# Fitting a nanobody to YbeY from Clostridium tetani

How do you hold on to a surface that is both acidic and greasy? Our site on the endoribonuclease YbeY from Clostridium tetani mixes aspartates and glutamates with isoleucines, methionine and aromatic rings. A binder has to cover the nonpolar patches without stranding charges that would rather stay in water.

Here is the target: MIYIDNRQNKIKAQEDLDKLINEIIDYALKKEEVDIGYEISVIYVDNEIIKEINNDTRGINKETDVLSFPMLEYPKGRVFSESYREYSFGVEYLNEGNLVLGDIVLSLEKALEQSKEYNHSFLREVCYLVVHSVLHLLGYDHIDEEEKVIMRKKEEEILESFNISRG

And here is our starting nanobody: QVQLVESGGGLVQPGGSLRLSCAASRSLGYLYRVGWYRQAPGKERESVASHIGELRERYADSVKGRFTISRDNAKNTVYLQMNSLKPEDTAVYYCTTQKYGSLEISWGQGTQVTVSS

In silico complex, binder last:
Amino acid sequence: MIYIDNRQNKIKAQEDLDKLINEIIDYALKKEEVDIGYEISVIYVDNEIIKEINNDTRGINKETDVLSFPMLEYPKGRVFSESYREYSFGVEYLNEGNLVLGDIVLSLEKALEQSKEYNHSFLREVCYLVVHSVLHLLGYDHIDEEEKVIMRKKEEEILESFNISRG
Amino acid sequence: QVQLVESGGGLVQPGGSLRLSCAASRSLGYLYRVGWYRQAPGKERESVASHIGELRERYADSVKGRFTISRDNAKNTVYLQMNSLKPEDTAVYYCTTQKYGSLEISWGQGTQVTVSS
Repeated sequence: MIYIDNRQNKIKAQEDLDKLINEIIDYALKKEEVDIGYEISVIYVDNEIIKEINNDTRGINKETDVLSFPMLEYPKGRVFSESYREYSFGVEYLNEGNLVLGDIVLSLEKALEQSKEYNHSFLREVCYLVVHSVLHLLGYDHIDEEEKVIMRKKEEEILESFNISRG
Repeated sequence: QVQLVESGGGLVQPGGSLRLSCAASRSLGYLYRVGWYRQAPGKERESVASHIGELRERYADSVKGRFTISRDNAKNTVYLQMNSLKPEDTAVYYCTTQKYGSLEISWGQGTQVTVSS
């Protein structure tokens, strides 16, 4: 179950954006072996709102493009398929039977700015940021070079399946 | 660990209203999802309402339009306003917090709500 909520009015969302985000998240989760019913929220904000959240959560009083809030804890170097395959979640981790994987806060304003900077479409930028964020919800990170290569490869595989490539 | 204390439960007639309060031992902010769960006799615990990182609310279909979750960060308090109560709403109601990136869930002791004619 994917919930999309718009909390900004600076960017008029394109008609197919929510549908594409739903499809690419579901594809990414299936590819990463999430076999349980799940819940993810994607919240569209502007630069002002995401700056406030970034300051509150990370102590950084600056805008960013996306913030990812994984609900689950991952052992160092492990992802969802390695840590929670065959794990039995109690009902307290479920919302109507769905495992809460986490929440994604996305500045559509920053995504538009970055799409212009990188000279590619707004939809392409949003999809990249969403895929990047979903991998973080599943325990991927890019602290070291090996992790960075693995995560980058996964992002590209998913985006290519939707005919979306990084410019 | 966050400590949570619920209050405001009781006996009410069908169609009535109650307001549950949940005092938290610390400020919750954007790093916490807060929520209300309930457990009716002989049933599993179920989510009733949640407040996602101060940004949005979510409700179970059975309570949508009748219940409202809110929070007052200045008082470190979470509320559940329950209107148009039905006998099916009879349960122990639990306040919860969940910090992102942790399996730790904090629970209150629960407060009994009984809807009976």

Numbering runs sequentially along each chain, with no antibody scheme. Every structure and effect we discuss comes from computation, not experiment. Each mutant is built on the running best and compared with it.

## 1. G101D

For binding to the target, G101D is predicted to be detrimental. The binder's Gly101, in CDR3, makes a backbone-to-backbone hydrogen bond with the target's Pro70. With aspartate there, the complex cannot be modelled reliably. Such a close approach probably leaves little room for a side chain, so we keep glycine.

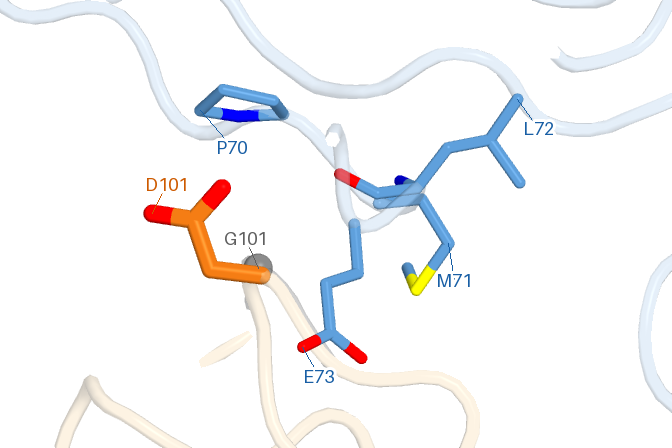
G101D beside the target's Pro70, Met71, Leu72 and Glu73, with the old side chain gray, the new one orange and target residues blue. Here and below, any dashes link polar atoms that lie close in one sampled model; only those that persist from model to model count as bonds in the text.

## 2. L55R

Carrying L55R, the binder is greatly impaired in predicted binding. Its Leu55, in CDR2, rests against the target's Ile43 and Ile53, while its backbone hydrogen-bonds to the target's Arg7. The mutant has no trustworthy placement. Presumably a charge suits neither the nonpolar patch nor the nearby arginine. Leucine stays.

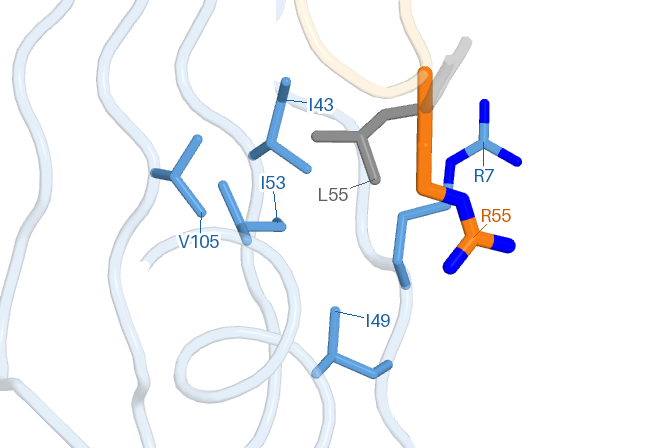
L55R with the target's Arg7, Ile43, Ile49, Ile53 and Val105.

## 3. I105W

The I105W variant is expected to bind far less strongly than the running best. The binder's Ile105, in CDR3, lies against the target's Glu92 and Tyr93. With tryptophan, no dependable arrangement emerges. The indole may simply be too bulky here, and we retain isoleucine.

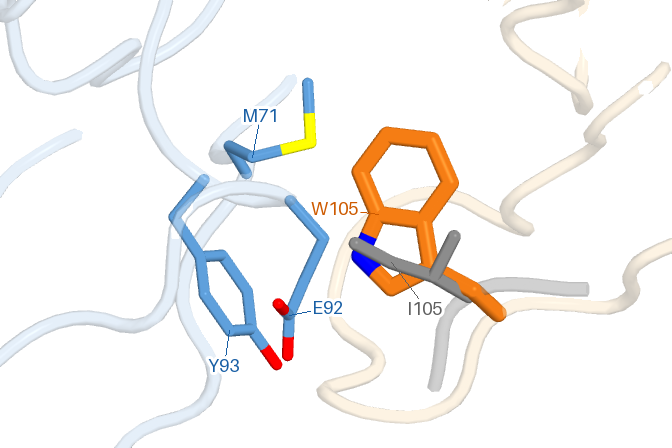
I105W near the target's Met71, Glu92 and Tyr93.

## 4. Q98H

The Q98H form is predicted to grip the target more tightly. In the binder's CDR3, Gln98 leans on the target's Met71. Histidine keeps that contact, adds a hydrogen bond to the Met71 backbone and reaches the target's Tyr93. A flat ring that both packs and hydrogen-bonds plausibly suits this spot. Elsewhere, the binder's Leu55 gains the target's Val105, and its Arg58 loses packing with the target's Glu39. We carry Q98H forward.

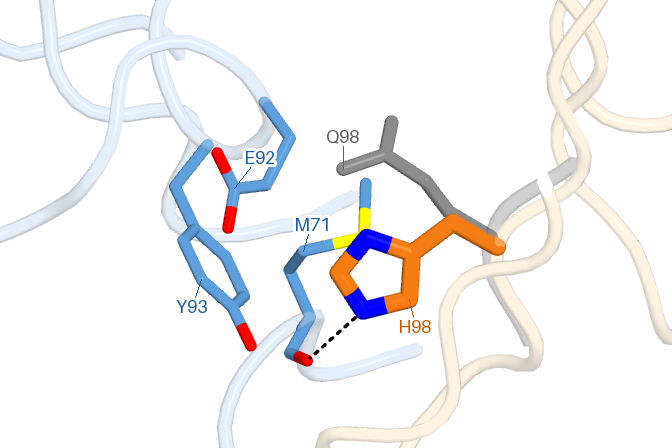
Q98H among the target's Met71, Glu92 and Tyr93.

## 5. S102P

Carrying S102P, the binder is expected to attach less firmly. Its Ser102, in CDR3, only grazes the target's Met71 and Glu73, and proline just brushes Glu73. But look at the neighbors. The binder's His98 loses the target's Tyr93 and moves its hydrogen bond from the backbone of Met71 to that of Glu92. Proline's rigid backbone may reshape the loop. Serine remains.

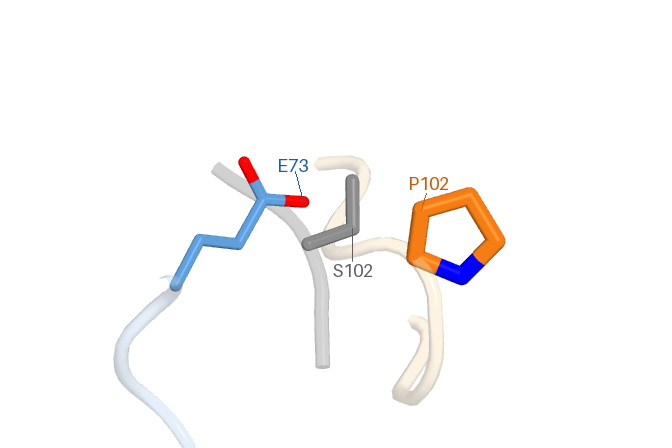
S102P next to the target's Glu73.

## 6. Y30N

For predicted binding, Y30N is severely detrimental. The binder's Tyr30, in CDR1, lies along a target helix at Glu52, Ile53 and Asp56, with a backbone hydrogen bond to Asp56. The asparagine mutant cannot be placed with confidence. A short, polar side chain probably cannot replace the ring's broad contact, so tyrosine stays.

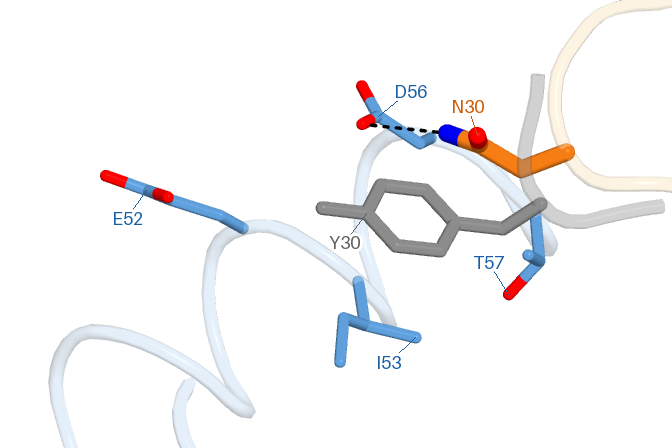
Y30N against the target's Glu52, Ile53, Asp56 and Thr57.

## 7. I52K

With I52K, the binder is heavily impaired in modelled binding. Its Ile52, in CDR2, sits against the target's Asp103. You might expect lysine to form a salt bridge, yet no credible complex results. Perhaps the space favors a compact, nonpolar group, and burying a charge costs too much. We keep isoleucine.

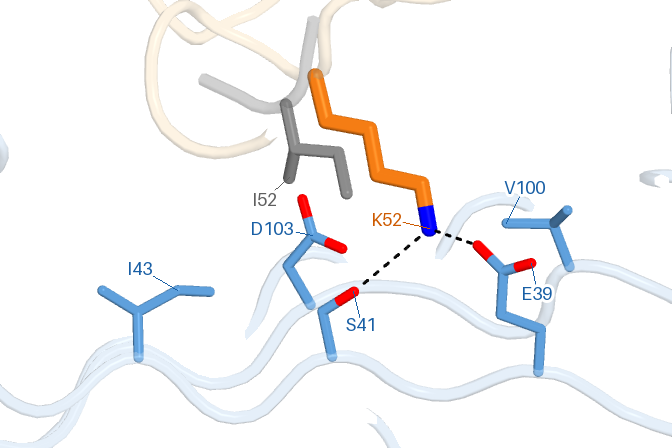
I52K with the target's Glu39, Ser41, Ile43, Val100 and Asp103.

## 8. G101L

The G101L variant is predicted to bind much more weakly than the running best. We are back at the binder glycine whose backbone bonds to the target's Pro70, and again the model finds no reliable fit. Both a charged and a nonpolar replacement lose, which suggests that space or backbone geometry is the constraint. Glycine is retained.

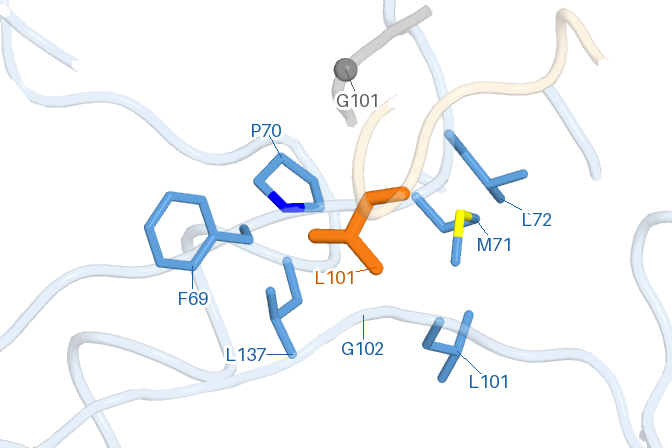
G101L, laid onto the earlier design's pose, near the target's Phe69, Pro70, Met71 and Leu72.

## 9. Y100R

The Y100R form is expected to grip the target far less tightly. The binder's Tyr100, in CDR3, nestles against the target's Phe69, Met71 and Asp103, and hydrogen-bonds to that aspartate. Arginine leaves the binding geometry uncertain. It could pair with an acid in principle, but probably cannot reproduce the aromatic packing. Tyrosine stays.

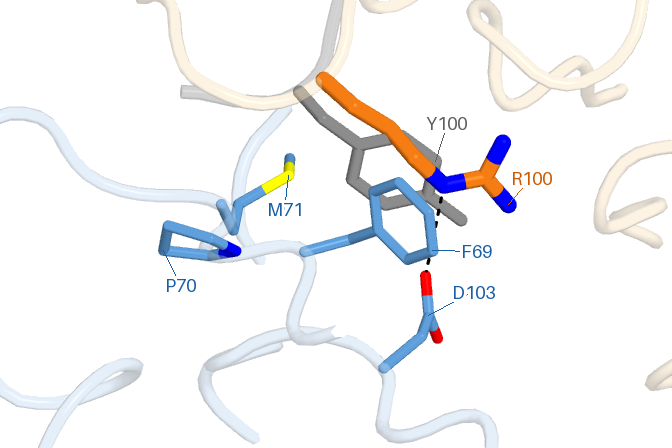
Y100R among the target's Phe69, Pro70, Met71 and Asp103.

## 10. G29K

Carrying G29K, the binder is predicted to attach less firmly. Its Gly29, in CDR1, hardly meets the target's Asp56, whereas lysine lies against that residue and forms a salt bridge. Next door, however, the binder's Tyr30 loses its backbone hydrogen bond to Asp56 and its contact with the target's Glu52. The new ion pair apparently does not repay the disturbance, and we keep glycine.

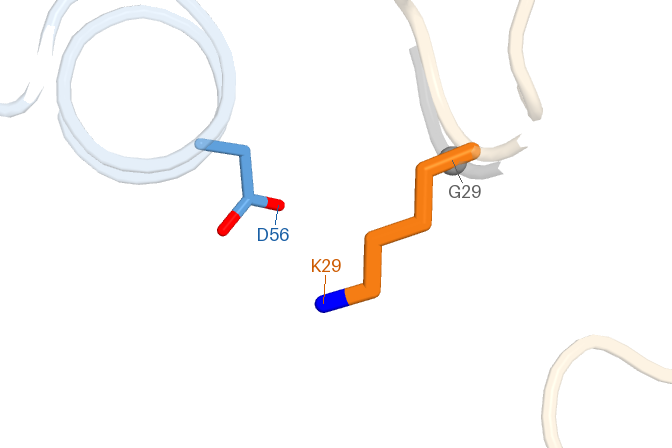
G29K beside the target's Asp56.

## 11. R56V

For binding to the target, R56V is predicted to be highly beneficial. The binder's Arg56, in CDR2, stretches across the target's Tyr3, Asp5 and Ile43 without forming a salt bridge. Valine keeps Asp5 and Ile43. Now watch the binder's Arg58: it gives up a hydrogen bond to Tyr3 and gains a salt bridge with Asp5 and a hydrogen bond to the target's Ser41. The smaller residue seems to make room for a better-placed arginine. R56V joins Q98H in the running best.

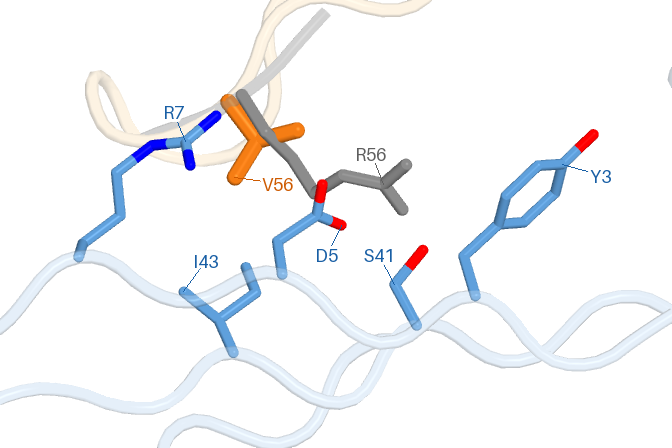
R56V with the target's Tyr3, Asp5, Arg7, Ser41 and Ile43.

## 12. I105V

Carrying I105V, the binder is improved in predicted binding. Its residue 105 still touches the target's Glu92 but lets go of Tyr93. The binder's His98 now rests on Glu92 and hydrogen-bonds to its backbone instead of Met71's, while the binder's Leu103 gains the target's Glu73. Trimming the side chain may let CDR3 settle more closely. We carry I105V forward too.

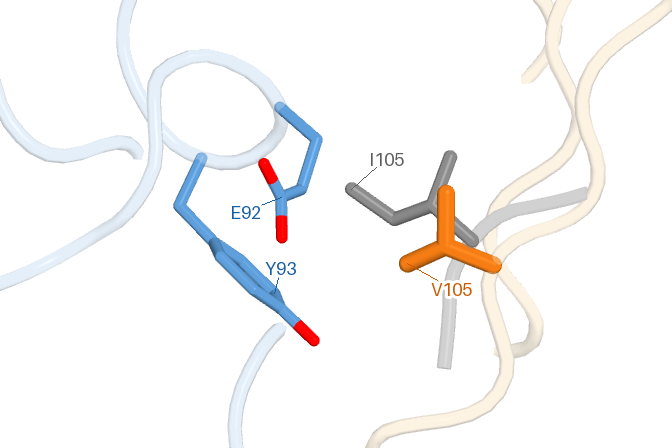
I105V by the target's Glu92 and Tyr93.

## 13. S102R

The S102R variant is expected to bind about as strongly as the running best. The binder's Ser102 only skims the target from Met71 to Glu73 and at Tyr93. Arginine forms a salt bridge with Glu73, while the binder's Leu103 shifts from that glutamate to the target's Leu72. The gain and the rearrangement may cancel, so serine stays.

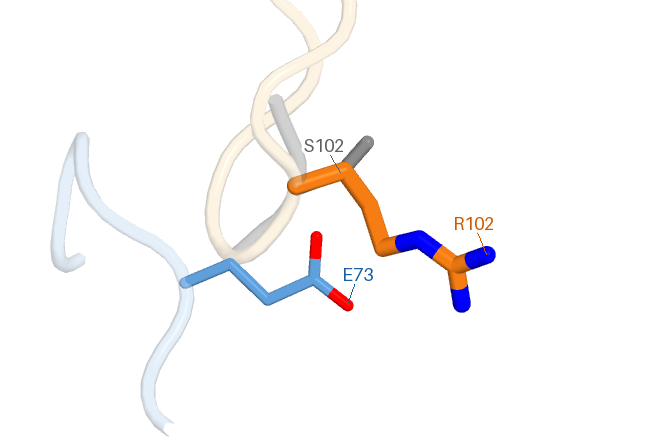
S102R next to the target's Glu73.

## 14. V105L

The V105L form is predicted to grip the target less tightly. Like valine, leucine touches the target's Glu92. But the binder's His98 loses its packing and hydrogen bond there, and bonds to the target's Met71 backbone again. Valine outperforms isoleucine and leucine, and tryptophan fares poorly, so small size appears to matter. We keep valine.

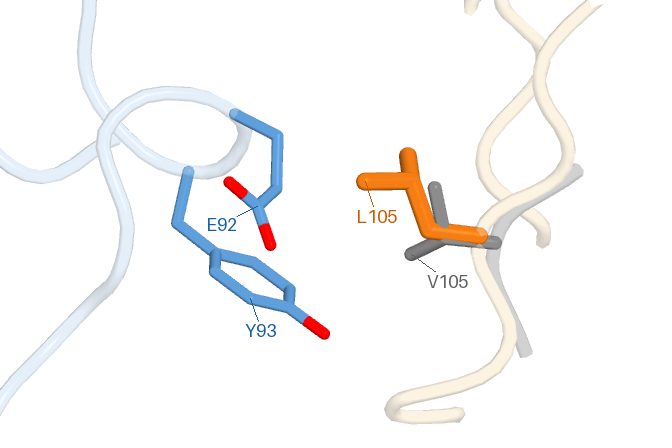
V105L by the target's Glu92 and Tyr93.

## 15. V56P

Carrying V56P, the binder is expected to attach far less firmly. Its Val56 contacts the target's Asp5 and Ile43, whereas proline merely brushes the target's Arg7. The effects spread: the binder's Tyr30 loses the target's Ile53 and its bond to Asp56, and framework Tyr37 loses its bond to the target's Glu92 backbone. Proline probably distorts CDR2 and shifts the whole binder. Valine stays.

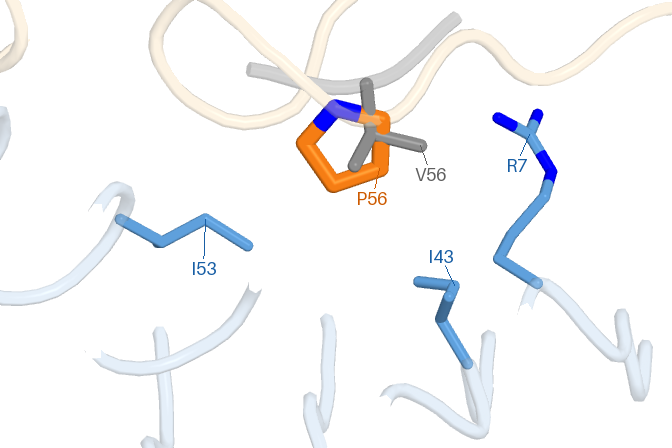
V56P, with the old binder laid onto the new pose, near the target's Arg7, Ile43 and Ile53.

## 16. Y30R

For predicted binding, Y30R is detrimental. Like the binder's Tyr30, arginine lies against the target's Ile53 and Asp56, and it adds salt bridges with Glu52 and Asp56. Yet the backbone hydrogen bond to Asp56 disappears, and the binder's His98 loses packing with the target's Glu92. Arginine's long chain may replace the ring better than asparagine does, but incompletely. We keep tyrosine.

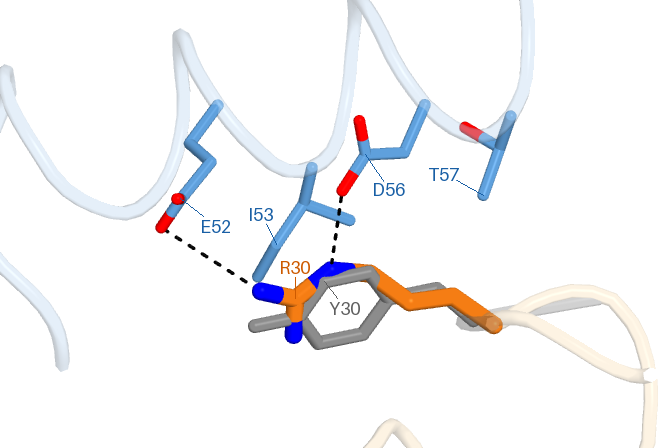
Y30R against the target's Glu52, Ile53, Asp56 and Thr57.

## What this target wants

The best design combines R56V, Q98H and I105V. Its modelled interface is confident, and its predicted binding is far better than the start's.

Here is its sequence: QVQLVESGGGLVQPGGSLRLSCAASRSLGYLYRVGWYRQAPGKERESVASHIGELVERYADSVKGRFTISRDNAKNTVYLQMNSLKPEDTAVYYCTTHKYGSLEVSWGQGTQVTVSS

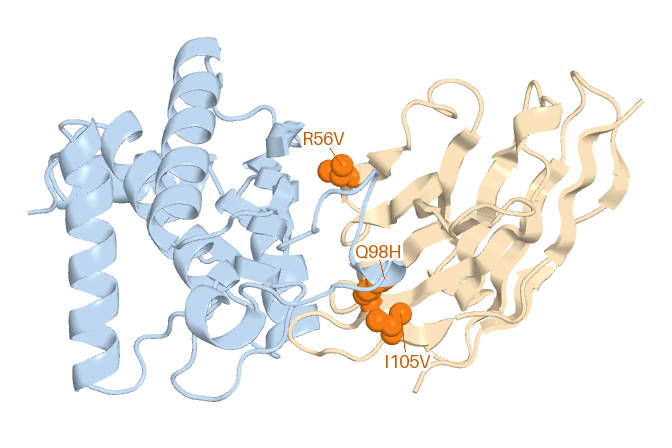
The final complex, with the target pale blue, the binder pale orange and side chains that differ from the start as orange spheres.

In CDR1, the predictions favor tyrosine at 30, along the target's Ile53 and Asp56, with glycine before it. In CDR2, they favor nonpolar Ile52, Leu55 and Val56 over the target's strands. The binder's Arg33 and Arg58 supply salt bridges to the target's Glu39, Asp103 and Asp5, though neither arginine is itself tested.

In CDR3, they favor histidine at 98, between the target's Met71, Glu92 and Tyr93, and tyrosine at 100, against Phe69, Met71 and Asp103. Glycine at 101 allows the backbone approach to the target's Pro70, and a small valine at 105 suits Glu92.

The predictions argue against a side chain at binder position 101, bulk at 105 and proline at 56 or 102. Above all, they discourage adding positive charge just because the target is acidic. No introduced lysine or arginine improves predicted binding, even when it forms a salt bridge, and the largest predicted gain comes from replacing an arginine with valine.